Biochemist: A phenylalanine sits in a loop among the helices of our target, a DUF4911 domain-containing protein from Veillonellaceae, possibly just one domain of it.

The target sequence is: MLFEEYVYFQVEPSQMTLVNRITEGFDHMGVLTALNGRKGTACLRTTADTAAEARQLLRDLPIDVRFLTYAEALRESE

The starting nanobody, numbered sequentially, is: QVQLVESGGGLVQPGGSLRLSCAASRSISSFGLVGWYRQAPGKERESVASHFRGDITVYADSVKGRFTISRDNAKNTVYLQMNSLKPEDTAVYYCTTLDSRPSSTSWGQGTQVTVSS

Predicted structure:
Amino acid sequence: MLFEEYVYFQVEPSQMTLVNRITEGFDHMGVLTALNGRKGTACLRTTADTAAEARQLLRDLPIDVRFLTYAEALRESE
Amino acid sequence: QVQLVESGGGLVQPGGSLRLSCAASRSISSFGLVGWYRQAPGKERESVASHFRGDITVYADSVKGRFTISRDNAKNTVYLQMNSLKPEDTAVYYCTTLDSRPSSTSWGQGTQVTVSS
């Protein structure tokens, strides 16, 4: 089930494994879930309390990350 | 909140090298992320190099193979070794850290790197 409080984003598909490895190193980021591997669409299963920190981590990566709204994520996961 | 002090910037010729240092006010051994950003005049701030827990390093494509991030936990210091410098590397360089809590901050002043012939 996809909740509105999760952090939704898209990266180049080849970078998905790297993002997963990075986020696994942080206790509070939630679990990364791939929504569409071909498009590079994923979410971090955050709580309301951890979402801001998770967005900051993704913004701080030296890779291109496109954040998605909930509506965009549902469309891109199809 | 950790305090970070960047140093080691300066004026160098193209092809030269610099080593930037970032001294932290407390132990950095538990930080999940230590990293370097830069901001050139008229440009957005960009992430240059990051060192994550688990000894994972990530570099921006523009610096890959030329820059090396490292940390010395005993000295609470993060380094950026910059080799083969180009005019496009000219920027103010900021270091940052992210602990489990709270969010990391960079020092507001940074250290200027100028690469000019």

Structural biologist: Every structure and binding effect here is a prediction and may be mistaken. Each variant is built on the current lead and compared with it, beginning with the starting nanobody.

Biochemist: What does R53Y do in the binder's CDR2?

Structural biologist: The model cannot place the starting nanobody reliably, so its residues have no dependable contacts. Exchanging this charge for an aromatic ring leaves predicted binding about the same, and we keep the start.

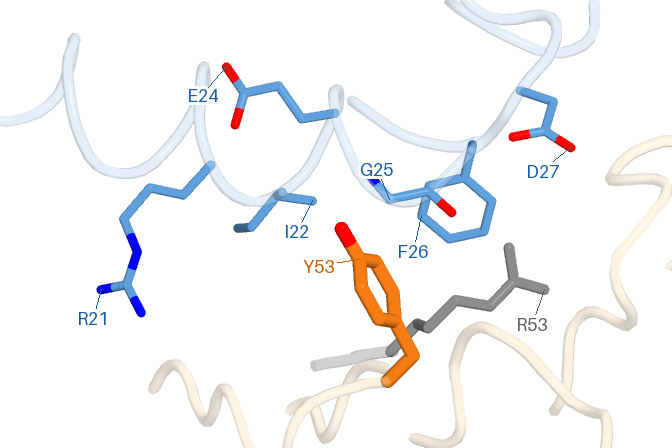
R53Y near target R21, G25 and F26, with the old side chain gray, the new one orange and target residues blue. These views use one predicted model apiece and draw its polar contacts as dashes; the text goes by what most predictions agree on, which may be fewer bonds.

Biochemist: And L98F with S103A, in CDR3?

Structural biologist: Adding a ring and removing a hydroxyl makes little predicted difference. The pose stays uncertain.

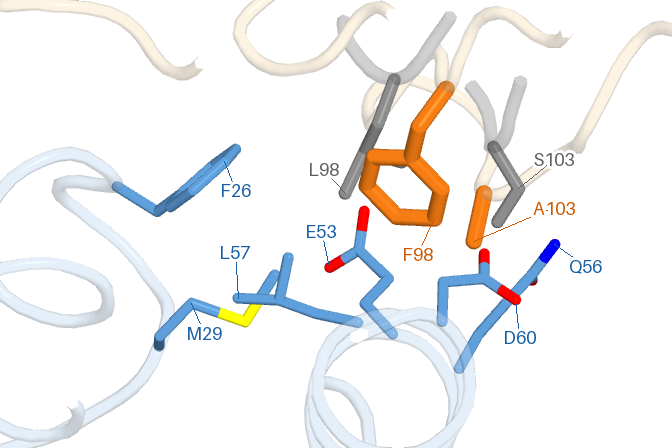
L98F and S103A near target F26, E53 and D60.

Biochemist: What about G32R in CDR1?

Structural biologist: The variant is about as likely to bind, by the model, and the long cationic side chain finds no definite partner.

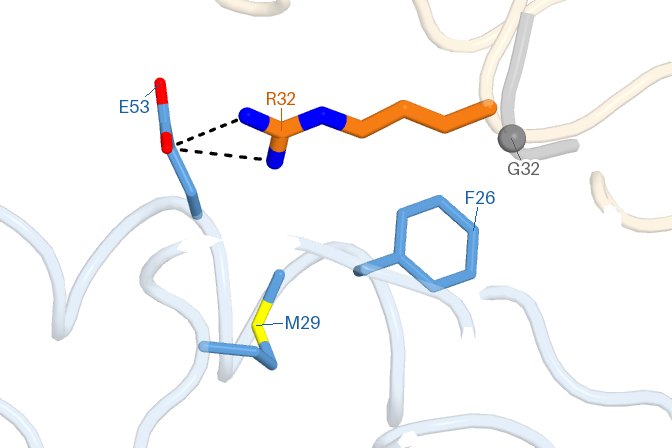
G32R near target F26, M29 and E53.

Biochemist: Suppose we combine I56V in CDR2 with L98D?

Structural biologist: That is predicted to impair binding. Both mutations remove hydrophobic surface, but without a trustworthy pose I cannot blame either.

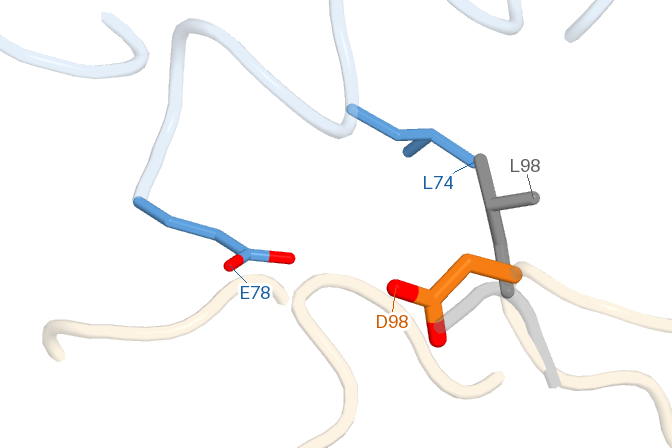
L98D near target L74 and E78, with the old binder laid onto the new pose.

Biochemist: How does S50Y fare in CDR2?

Structural biologist: Predicted binding is essentially unchanged, and the larger side chain leaves the placement unresolved.

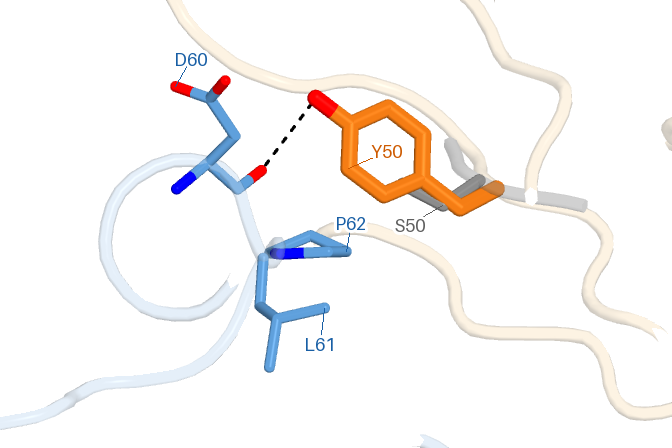
S50Y near target D60, L61 and P62.

Biochemist: And I56R with R101Y in CDR3?

Structural biologist: By the model, this variant is less likely to bind. CDR2 gains a charge and CDR3 loses one, but no reliable contacts explain the result.

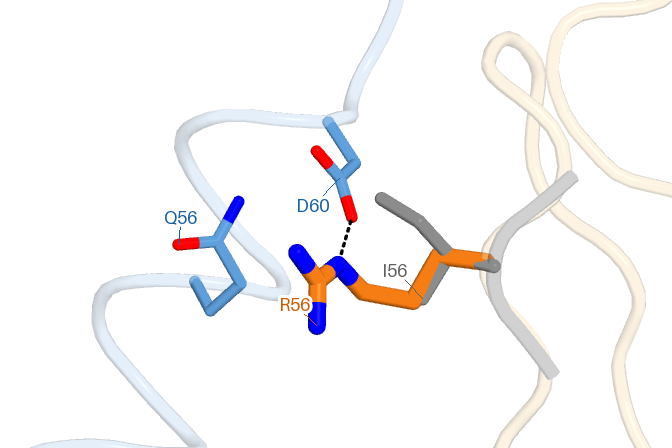
I56R near target Q56 and D60, with the old binder laid onto the new pose.

Biochemist: Does D99N in CDR3 matter?

Structural biologist: Neutralizing the acid has no clear predicted effect and does not settle the pose.

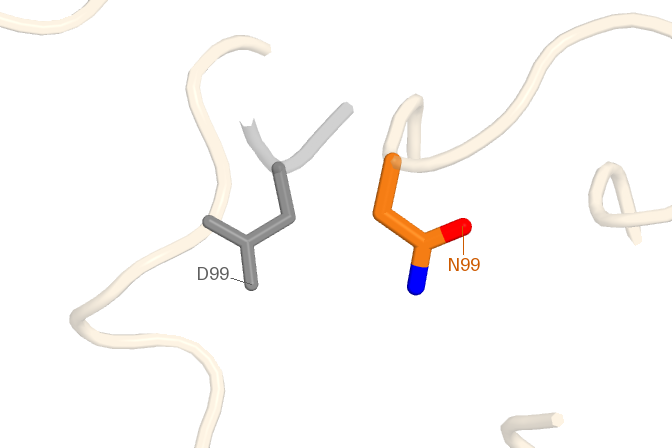
D99N, with no target residue close enough to draw.

Biochemist: What of L33I in CDR1, together with I56E?

Structural biologist: The pair is predicted to impair binding. Introducing a charge is the more drastic change, though the uncertain structure offers no explanation.

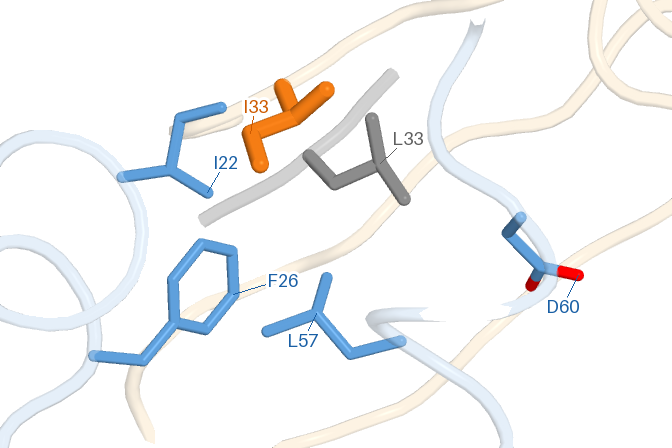
L33I near target I22, F26 and L57.

Biochemist: And S50A with I56P?

Structural biologist: This one is less likely to bind, by the model. Proline might distort CDR2, but that is conjecture.

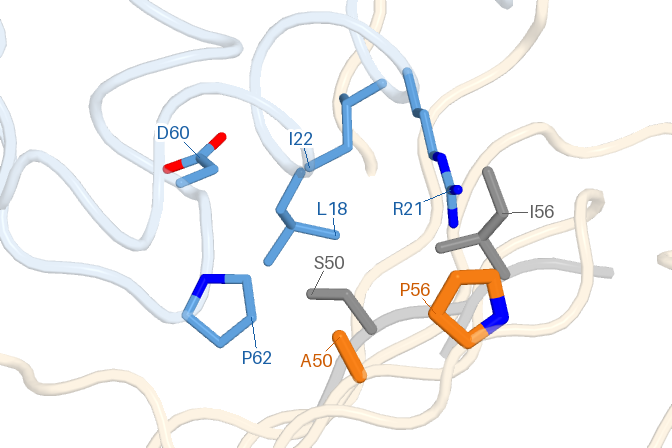
I56P and S50A near target R21, I22 and P62.

Biochemist: How about I56R with V58Y, also in CDR2?

Structural biologist: Replacing these two branched hydrophobic residues is predicted to impair binding, again without a credible pose. The start remains the current lead.

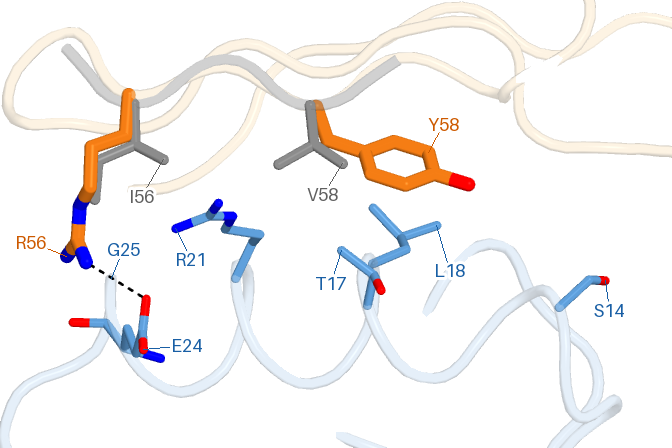
I56R and V58Y near target L18 and R21, with the old binder laid onto the new pose.

Biochemist: What happens with V34L in CDR1 and F52W in CDR2?

Structural biologist: Neither old residue has an assignable contact. Together the mutations are predicted to improve binding, and this becomes the current lead. A definite pose appears, with W52 against target I22, F26, L57, L61 and P62, while L34 makes no consistent contact. The broad indole plausibly covers that hydrophobic patch better than a phenyl ring, although L34 could help indirectly.

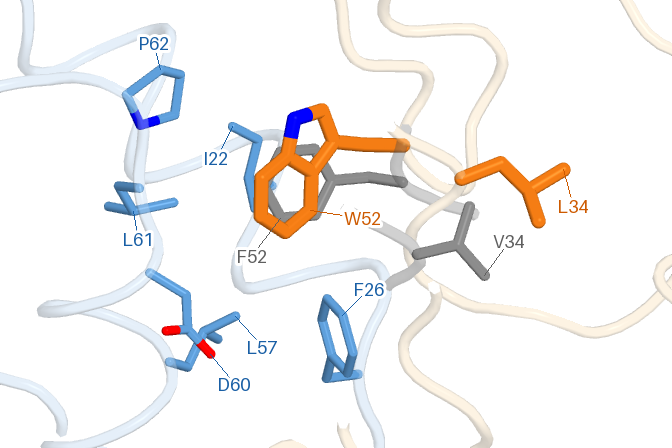
F52W and V34L near target I22, F26, L57 and L61.

Biochemist: From there, what about W52L with I56Y?

Structural biologist: W52 covers the patch just described, and I56 rests against target R21 and I22. The variant is less likely to bind, by the model, so we keep both original residues. The pose turns uncertain. Leucine may be too small for the patch, or tyrosine may fit poorly beside it.

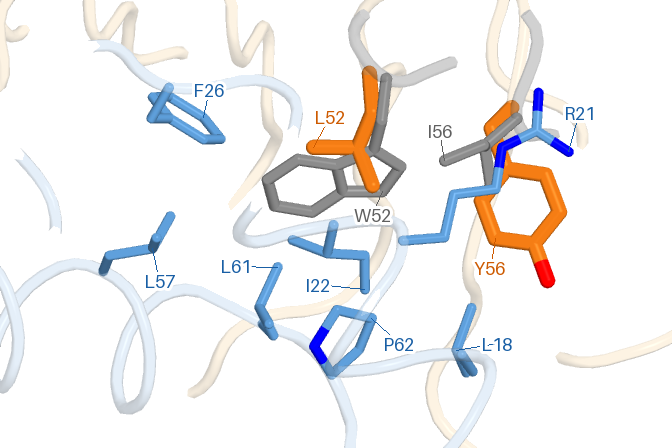
W52L and I56Y near target R21, I22, F26 and L57.

Biochemist: And R101P alone?

Structural biologist: R101 lies against target E53 and forms a salt bridge with it. Proline is predicted to impair binding severely, and no reliable pose survives. Losing the charge pair is a likely cause, though proline could also bend CDR3 unfavorably.

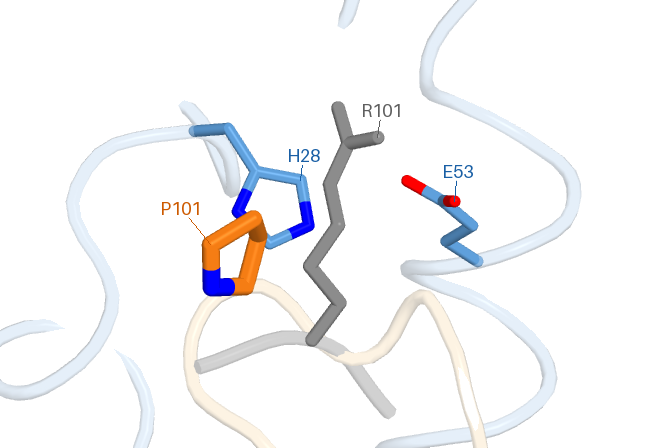
R101P near target H28 and E53.

Biochemist: What do L33M and T105V do?

Structural biologist: L33 only grazes target F26, and T105, in CDR3, brushes target D60. The variant is more likely to bind, by the model, and takes over as the current lead. M33 has no persistent target contact and V105 just reaches target Q56, so the contacts do not explain the gain.

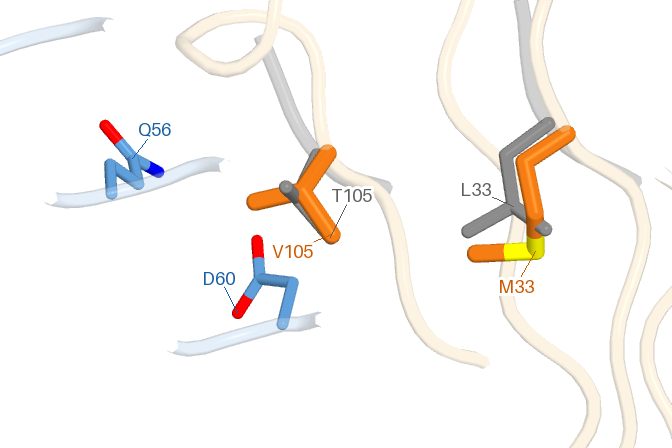
T105V and L33M near target Q56 and D60.

Biochemist: How about S100T with R101E, in CDR3?

Structural biologist: S100 makes a glancing contact with target F26, and R101 pairs with target E53. The mutations are predicted to impair binding greatly and are dropped. The model can no longer place the nanobody. Glutamate would probably repel E53, which fits the proline result, though S100T may contribute.

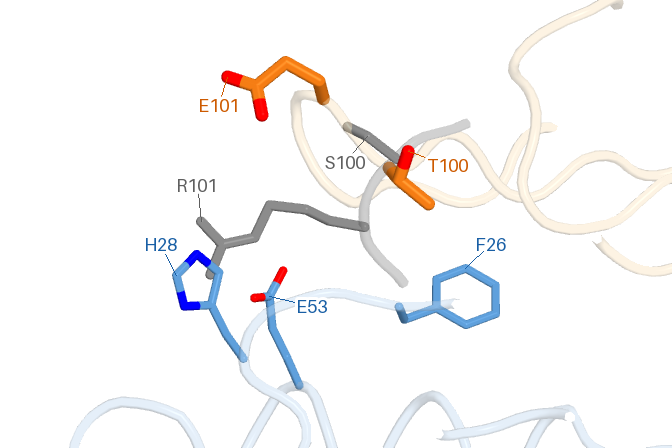
R101E and S100T near target F26, H28 and E53, with the variant laid onto the earlier design's pose.

Biochemist: And L98Y?

Structural biologist: L98 sits against target F26. With tyrosine, the nanobody is far more likely to bind, by the model, making this the current lead. Y98 keeps F26, adds packing against target L57 and D60, and hydrogen-bonds to D60.

The framework adjusts too. Binder Y37 packs against D60 and switches its hydrogen bond from that residue's backbone to its side chain, while binder S47 bonds to the backbone. W52 loses contact with target P62.

Tyrosine probably suits this spot because its ring covers hydrophobic surface while its hydroxyl reaches an acid. The earlier L98F lacked that hydroxyl, but it came with S103A and before W52, so the comparison is loose.

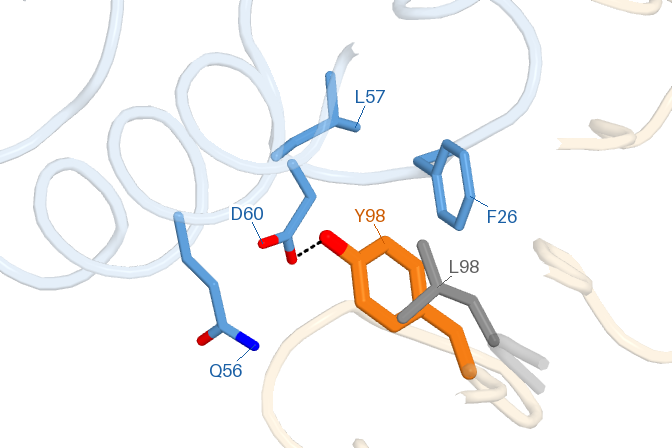
L98Y near target F26, L57 and D60.

Biochemist: What about I56F with V58I?

Structural biologist: I56 contacts target R21 and I22, and V58 contacts target L18 and P62. A large impairment of binding is predicted, so the current lead stays. The pose becomes unreliable, perhaps because the bulkier side chains crowd a close fit. Every variant replacing I56 fares worse, whether the substitute is smaller, larger or charged, but each carries a second mutation.

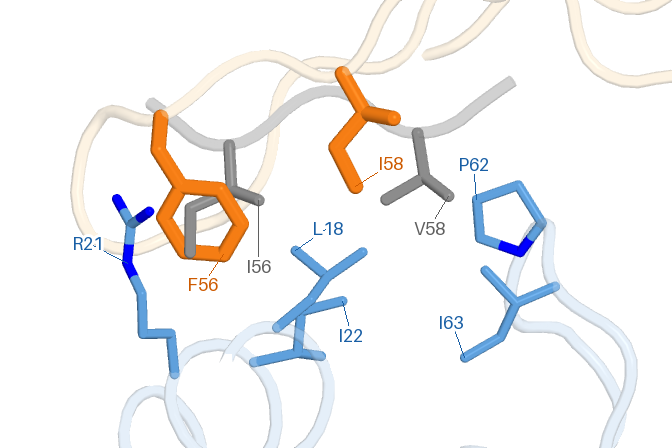
I56F and V58I near target L18, R21, I22 and P62.

Biochemist: Which design comes out best overall?

Structural biologist: The one carrying L33M, V34L, F52W, L98Y and T105V. By the model, it is far more likely to bind than the start, and its interface is predicted with confidence.

Its sequence is: QVQLVESGGGLVQPGGSLRLSCAASRSISSFGMLGWYRQAPGKERESVASHWRGDITVYADSVKGRFTISRDNAKNTVYLQMNSLKPEDTAVYYCTTYDSRPSSVSWGQGTQVTVSS

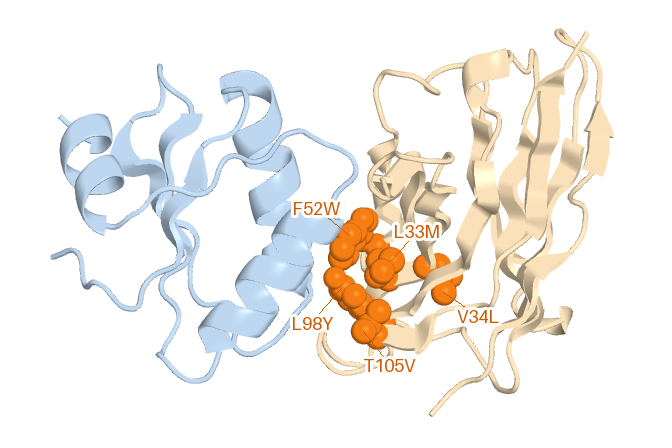
The whole final complex, with the target pale blue, the binder pale orange and side chains that differ from the start as orange spheres.

Biochemist: So what does this target want from a binder?

Structural biologist: The predictions favor large aromatics over the hydrophobic patch around target F26 and L57: tryptophan at binder position 52 and tyrosine at 98. Compact branched residues, binder I56 and V58, cover the neighboring surface at target L18, R21, I22 and P62.

They also favor partners for two target acids. D60 takes hydrogen bonds from binder Y98, Y37 and S47, while E53 pairs with binder R101 and hydrogen-bonds to S103. Binder P102 nestles against target F26, M29, E53, Q56 and L57, and binder R53 bonds to the backbone of target G25, though the importance of these two is not established.

The predictions argue against proline or an acid at binder position 101. With less certainty, since those mutations come in pairs, they argue against shrinking W52, replacing I56 or enlarging V58.